The target is the arginine repressor from Bacteroidota.

Target sequence: MTKEKRLKAIRQIITTKKVGSQEELINNLTDLGFELTQATLSRDLKQLKVGRIPYQHGFKYVISDEFVSIQNPKNYSPLAFGFLAIEFSHNIAIIKTMPAYSHTIADAIDRAEMNEIIGTVAGNDTIIAVIREGVSHDQVLKAMSKYLPELKDRLLR

Starting binder sequence: SMTIAEYSLEITEELLEIAKGNPELYAELSANKKGFEEGLYTTEEHGERNAPLLVEAMRYAASQ

In silico complex, binder last:
């Protein structure tokens, strides 16, 4: 069993199962045929940049690479260029853009494949985005803030 | 409280920074900026020229 195979297994377990302790994680790895100590696992988790967050009555492991990407404003997306404002009406989001930038922004939204947004229609400076049934405006804002960190400053309500 | 013209120029400045390693793209963006600053283009016309170049700038940045 190679270190690379062990690291892949750790990622798979963390992303697919609820695991709240190193003992549980070692048990899952042992069931897959890996042999390791808690010391080895601790080094592996550090290398994978795995963190813990509170969950119910314990902790849940998360891979912090996702959080680092969200916190890095230098991820270039066309969505960040020419976006002026967003306003919600029921399950419709009206997005105002710089003239001639609406198609580029709408394409960026569609390419992001956010489950929260069914689709968009772009004019020259206005985008109509249809929000999926049961999705809140806050969920839409959170999904979009990955690409536009200052989105809250542009909310018109 | 940024004006539409100021925002149009800010977009262009960010695109120029992204395009520094691509002389052809940088030159096109620079020419569009100059034309806008000299009053040859409306804000909409400036955007029409820049939006396709924004896509090229994103592709260039991703390839680096």
């Amino acid at each position: 069993m190679t270190k690379e195979k062990r690291l892949k297994a750790i990622r798979q377990i963390i992303t697919t199962k609820k695991v709240g302790s190193q003992e549980e994680l070692i048990n899952n790895l042992t069931d897959l045929g890996f042999e390791l100590t808690q010391a080895t696992l601790s080094r592996d988790l550090k290398q994978l940049k795995v963190g813990r967050i509170p969950y119910q009555h314990g902790f849940k492991y998360v891979i912090s690479d996702e959080f680092v990407s969200i916190q890095n404003p230098k991820n270039y997306s066309p969505l960040a260029f020419g976006f002026l404002a967003i306003e919600f009406s029921h399950n419709i989001a009206i997005i105002k853009t710089m003239p001639a930038y609406s198609h580029t922004i709408a394409d960026a939204i569609d390419r992001a494949e956010m489950n929260e947004i069914i689709g968009t229609v772009a004019g020259n400076d206005t985008i109509i985005a249809v929000i999926r049934e049961g999705v809140s405006h806050d969920q839409v804002l959170k999904a979009m803030s990955k690409y536009l960190p200052e989105l809250k400053d542009r909310l018109l309500r | 409280s940024m004006t539409i013209a100021e925002y149009s120029l800010e977009i262009t400045e960010e695109l120029l920074e992204i395009a520094k390693g691509n002389p052809e793209l940088y030159a096109e963006l620079s020419a569009n900026k100059k034309g806008f600053e000299e009053g040859l283009y409306t804000t909409e016309e400036h955007g029409e020229r820049n939006a396709p170049l924004l896509v090229e700038a994103m592709r260039y940045a991703a390839s680096q």

Every structure and every effect on binding described here is a computed prediction, not a measurement.

Q: What does S8M+G47V do to the starting binder? Its S8, in helix 1, grazes the target's M98, and its G47, in helix 3, lies lightly against the target's P99, A100 and Y101.

A: Predicted affinity is far lower, and the start remains the running best. The mutant has no reliable placement on the target. Both mutations add bulk where there may be little room.

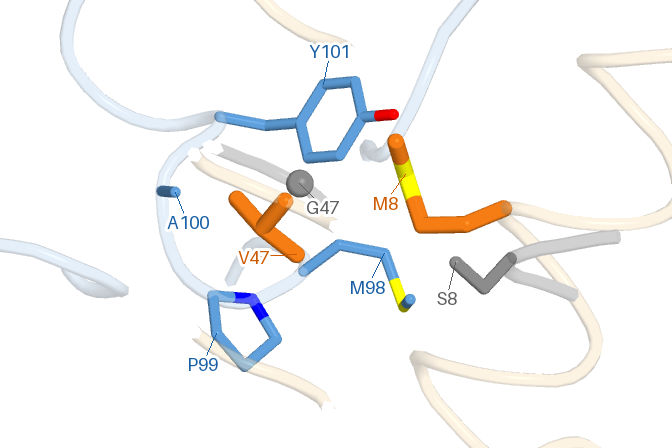
G47V and S8M are shown near the target's M98, P99, A100 and Y101, with old side chains gray, new ones orange and target residues blue. Each close-up shows one of several predicted models, with close polar atoms joined by dashes; the text counts only contacts that most of the models share.

Q: How does I4M+E44F+A61T fare? I4 in helix 1 rests on the target's M98. In helix 3, E44 touches the target's P99 and hydrogen-bonds to its N124, while A61 meets its Y76.

A: It is expected to hurt badly, leaving the binder's position uncertain. Phenylalanine cannot make glutamate's hydrogen bond, which may be part of the cost.

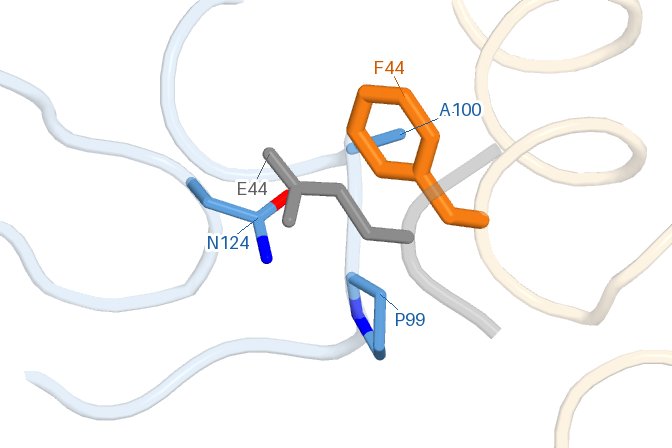
E44F is shown with the target's P99, A100 and N124.

Q: What about Y7V+E28R+G47L+M58R? Y7 in helix 1 hydrogen-bonds to the target's backbone at G82 and F83 and contacts its G82, L84 and M98. M58 in helix 3 covers the target's Y76, P78 and F81. G47 skims the target, and E28 in helix 2 has no lasting contact.

A: The mutant is predicted to impair binding severely, and no dependable complex forms. Valine may be too short for Y7's site, and R58 brings a charge to a patch of nonpolar rings.

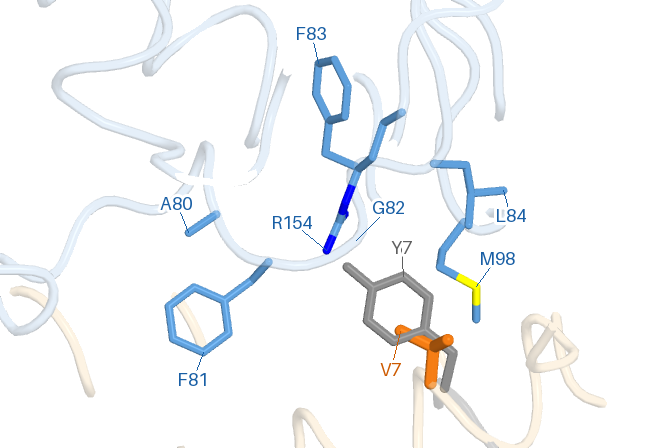
Y7V is shown with the target's F81, G82, F83, L84 and M98.

Q: Consider I4A+L15K+E48D. I4 touches the target's M98, L15 in helix 1 its F81, and E48 in helix 3 its A100. What follows?

A: Predicted affinity falls sharply, with no clear binding mode. Two side chains get shorter and a leucine gives way to a charge, so nonpolar contact is probably lost.

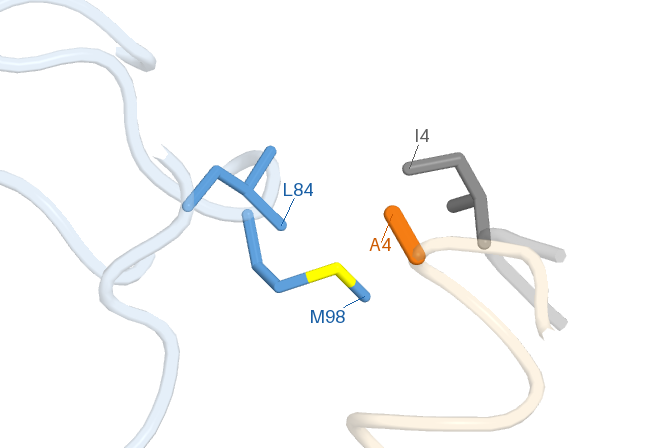
I4A is shown with the target's L84 and M98.

Q: What happens with E44I+A51M+L54K+V55Q, all in helix 3? E44 bonds to the target's N124, and L54 sits against its P78, F81 and Y101. A51 brushes the target's A100, Y101 and T104, and V55 brushes T104.

A: The set is predicted to be strongly deleterious, and the model cannot place it reliably. The missing hydrogen bond, crowding at 51 or a lysine among aromatic rings could each contribute.

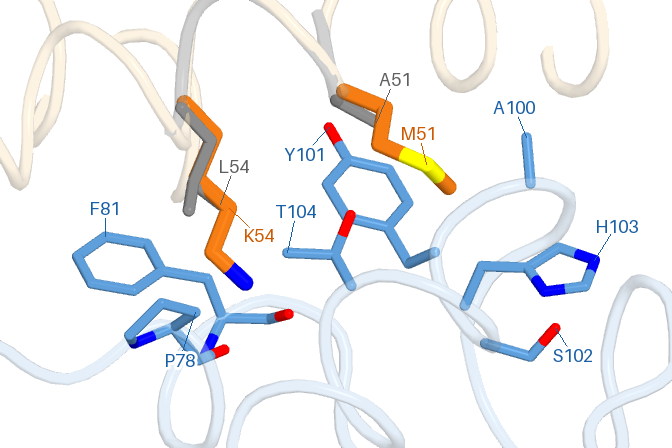
L54K and A51M are shown with the target's P78, F81, A100, Y101 and T104.

Q: How does Y7V+I18K+G47L+V55I compare? Y7 bonds to the target's backbone, I18 in helix 1 leans on its Y76, and G47 and V55 make only glancing contact.

A: It is predicted to diminish binding greatly, with no settled pose. Y7V and G47L have now appeared together twice with this result, so their effects cannot be separated.

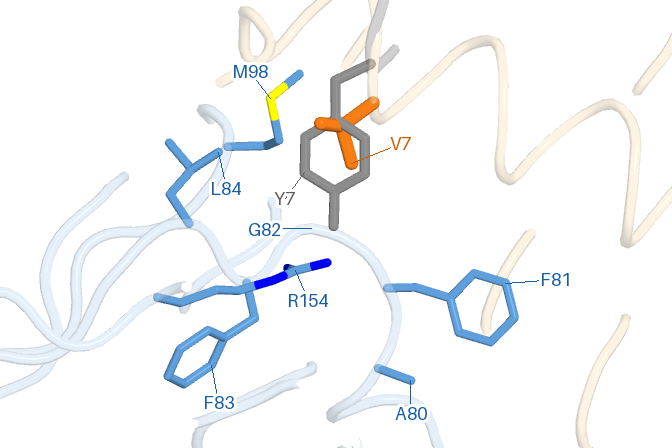
Y7V is shown beside the target's G82, F83, L84 and M98.

Q: What does G47P+A51E bring? These small residues lie a turn apart in helix 3, both just reaching the target's A100 and Y101.

A: Predicted affinity is much lower, and the placement is unreliable. Proline tends to disrupt a helix, and glutamate may be too large and polar for this spot.

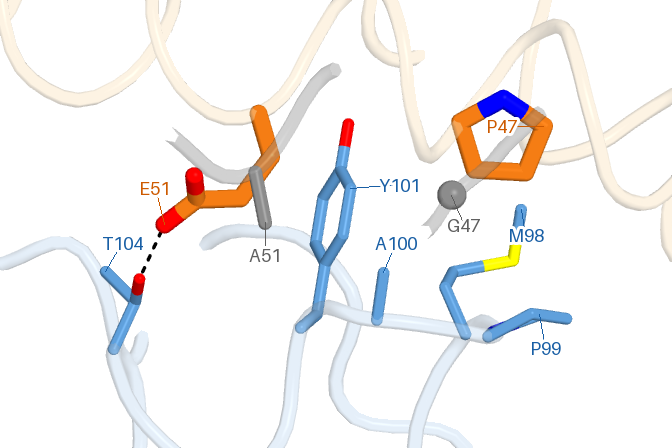
G47P and A51E are shown with the target's P99, A100, Y101 and T104.

Q: And E14R+L15F+E44I+A51E? E14 and L15 in helix 1 both touch the target's F81, E44 bonds to its N124, and A51 lies near its Y101.

A: The combination is expected to hurt greatly and yields no trustworthy complex. It repeats E44I and A51E from earlier losses, so it says little about the mutations facing F81.

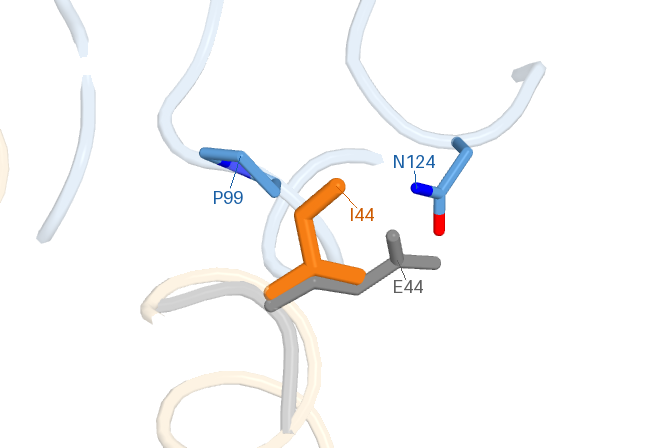
E44I is shown with the target's P99 and N124.

Q: What comes of I11L+E14L+L15F+E48D? I11 in helix 1 contacts the target's F81 and Y101, E14 and L15 share F81, and E48 meets the target's A100.

A: A large drop in affinity is predicted, with the pose unresolved. The surface facing F81 becomes more hydrophobic, so shape may matter more than greasiness there, though E48D could also be responsible.

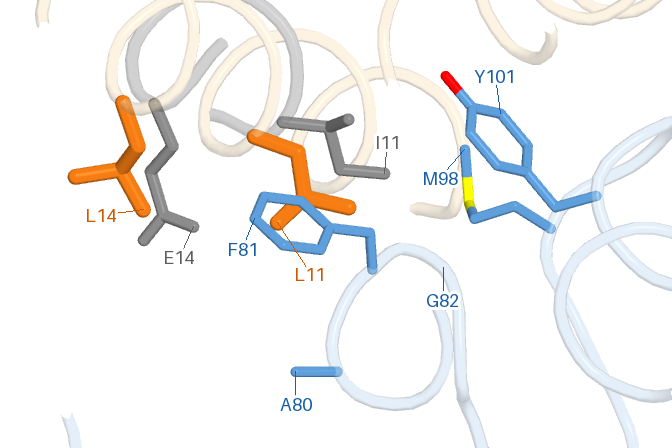
I11L and E14L are shown with the target's F81, G82, M98 and Y101.

Q: What is the effect of Y7F+I11H+E14M+E48F? Y7 bonds to the target's backbone, I11 and E14 lie on its F81, and E48 on its A100.

A: It is predicted to impair binding heavily, and no firm placement emerges. Y7 loses its hydroxyl, while a polar histidine at 11 may sit poorly against the target's F81 and Y101.

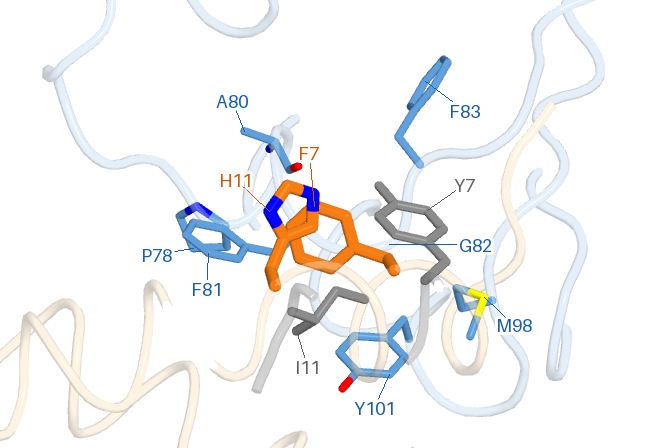
Y7F and I11H are shown with the target's F81, G82, F83, M98 and Y101.

Q: How about I11V+E14S+E48T+A51N? I11 and E14 contact the target's F81, E48 contacts its A100, and A51 only grazes that loop.

A: Predicted affinity is far lower, and the binding mode is uncertain. Shortening three contacting side chains plausibly leaves gaps.

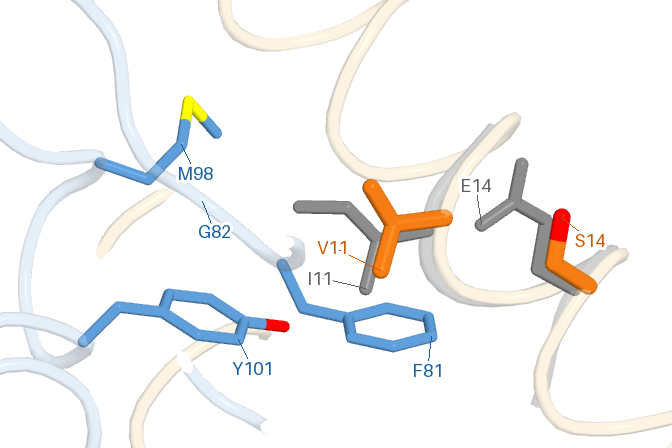
I11V and E14S are shown with the target's F81, G82, M98 and Y101.

Q: What does E14M+L15Y do? The old residues are neighbors in helix 1, both against the target's F81.

A: This pair is predicted to be highly deleterious, with no dependable pose. Each mutant with an aromatic residue at 15 has lost, hinting at limited room, though position 14 changed each time too.

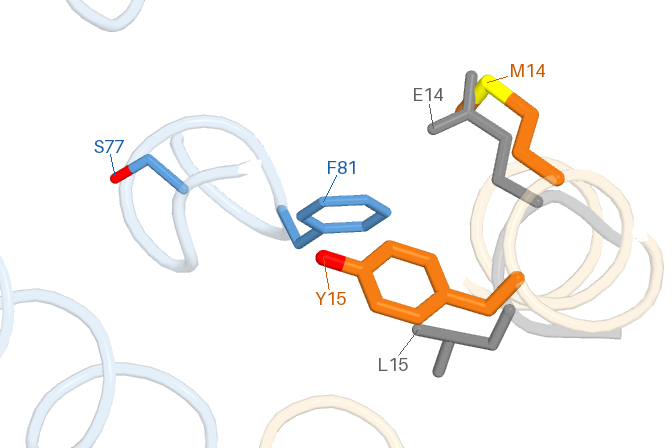
E14M and L15Y are shown with the target's S77 and F81.

Q: Where does Y7F+L15M+G47M lead? Y7 bonds to the target's backbone, L15 rests on its F81, and G47 skims its P99, A100 and Y101.

A: It is expected to hurt considerably, again without a reliable complex. The mutations at 7 and 15 are conservative, which casts suspicion on the added bulk at 47.

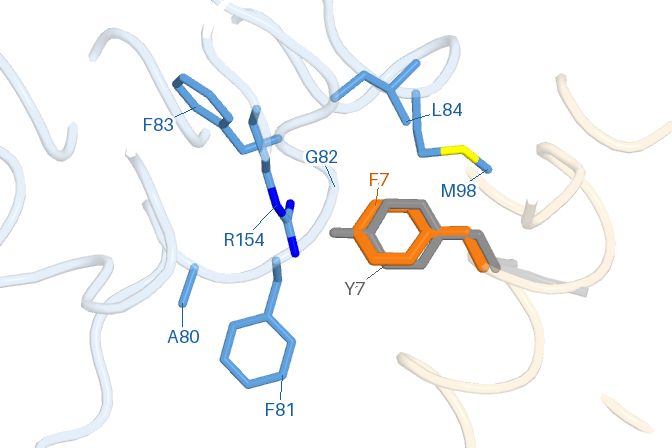
Y7F is shown with the target's G82, F83, L84 and M98.

Q: What results from I4L+Y7R+M58T? I4 touches the target's M98, Y7 bonds to its backbone beside L84 and M98, and M58 covers its Y76, P78 and F81.

A: The mutant is predicted to improve binding and becomes the running best. The pose shifts: L4 reaches the target's P99 as well as M98, and R7 lies along L84 and M98 without the old hydrogen bonds. T58 keeps methionine's partners and adds the target's S77, while the binder's L54 gains T104. A compact threonine may let helix 3 settle closer, but the three mutations share the credit. Y7's hydrogen bonds appear dispensable in this setting.

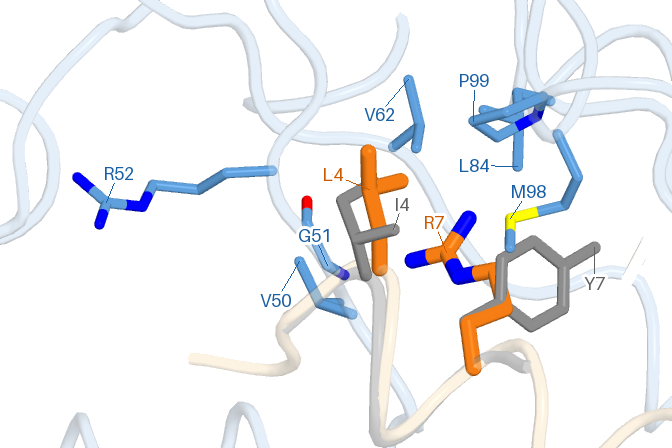
Y7R and I4L are shown with target residues including L84, M98 and P99.

Q: What does R7Q+G47M do to this new running best? R7 contacts the target's L84 and M98, and G47 still only skims its surface.

A: Predicted affinity is much lower. Q7 keeps the target's M98 but loses L84. M47 presses on the target's M98, P99 and Y101, and the binder's A51 gains Y101. The added contacts do not explain the drop, but glutamine may be too short, or methionine may prop the helix away.

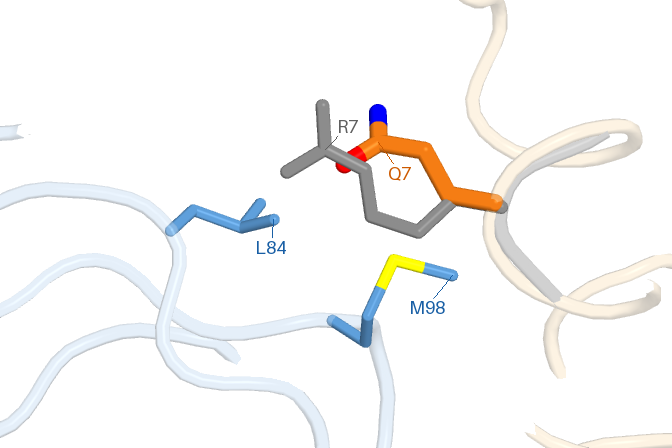
R7Q is shown with the target's L84 and M98.

Q: How does I18L+G47V+N50F fare? I18 lies toward the end of helix 1, by the target's aromatic patch around Y76. G47 and N50 in helix 3 both graze the target's Y101.

A: It is predicted to diminish binding sharply, and the pose becomes unreliable. Valine and phenylalanine may both crowd the target's Y101.

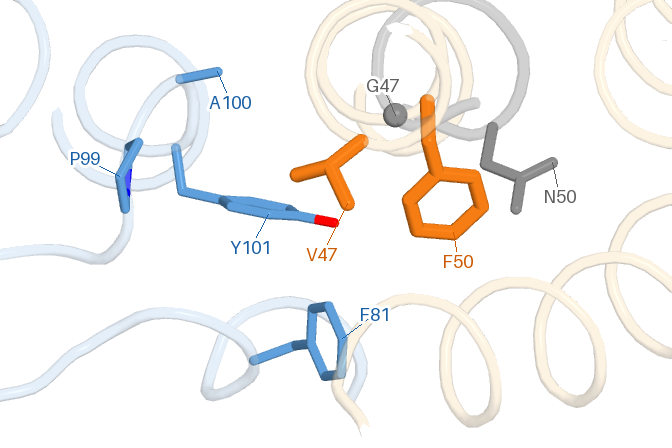
G47V and N50F are shown with the target's F81, P99, A100 and Y101.

Q: What about L54S+A62K, both in helix 3? L54 contacts the target's P78, F81, Y101 and T104, while A62 has no lasting partner.

A: The pair is predicted to boost binding and is carried forward. The pose shifts, S54 keeps only the target's F81, and K62 hydrogen-bonds to the backbone of its Y76. The binder's A51 now meets Y101, and its V55 meets P78 and T104. A small residue at 54, unlike the lysine tried earlier, may let its neighbors approach, though K62 could account for the gain.

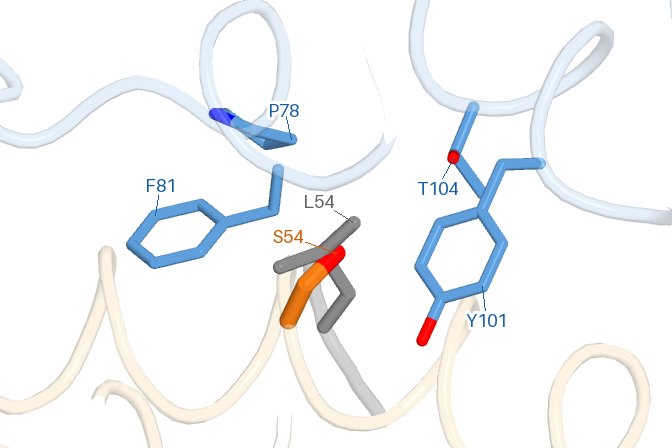
L54S is shown with the target's P78, F81, Y101 and T104.

Q: What follows from I18L+T43I+H46S+N50T? I18 now rests on the target's F81. In helix 3, T43 brushes the target's M98, N50 brushes its Y101, and H46 has no steady partner.

A: Predicted affinity is higher, making this the running best. L18 spans the target's Y76 and F81, and I43 sits on its P99, while S46 and T50 add no contact. The binder's L4 loses P99, V55 loses T104, and K62 loses its hydrogen bond. New nonpolar contact may outweigh those losses. I18L also appeared in a losing mutant, which points to G47V or N50F as the trouble there.

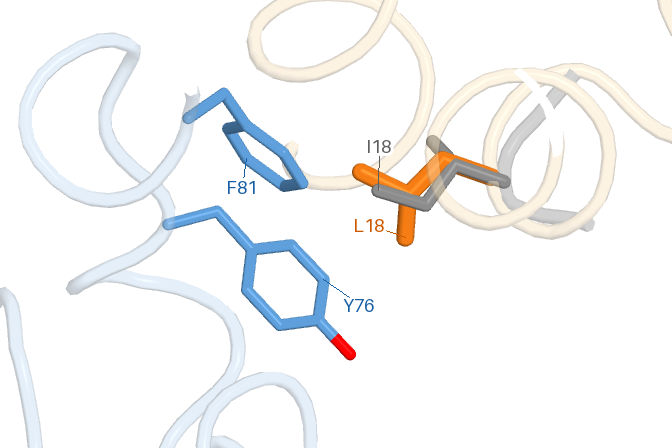
I18L is shown with the target's Y76 and F81.

The best design overall carries I4L+Y7R+I18L+T43I+H46S+N50T+L54S+M58T+A62K. Its interface is confidently modelled, and its predicted affinity is far higher than the start's.

Final binder sequence: SMTLAERSLEITEELLELAKGNPELYAELSANKKGFEEGLYTIEESGERTAPLSVEATRYAKSQ

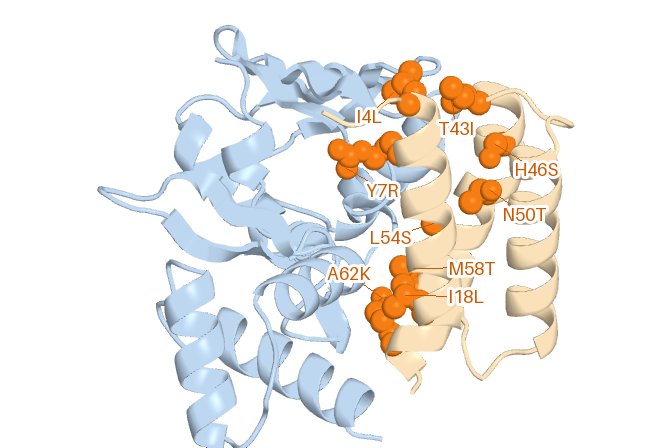
The whole final complex is shown with the target pale blue, the binder pale orange and the side chains that differ from the start as orange spheres.

The predictions favor a binder that fits helices 1 and 3 closely over the target's Y76, P78, F81 and the stretch from M98 to Y101. In helix 1, they favor aliphatic side chains at 4, 11, 15 and 18, with E14 retained against the target's F81 and a long residue at 7 that reaches its L84 and M98.

In helix 3, they favor a nonpolar I43 on the target's P99, E44 bonded to its N124, and E48 against its A100. Small residues at 47, 51, 54 and 58 seem to allow a close approach, with V55 on the target's P78 and A61 and K62 on its Y76.

They disfavor replacing G47, enlarging A51, giving up E44, putting aromatics at 15, and placing long charged side chains at 54 or 58. Every mutant combined several mutations, so these preferences are inferred from combinations.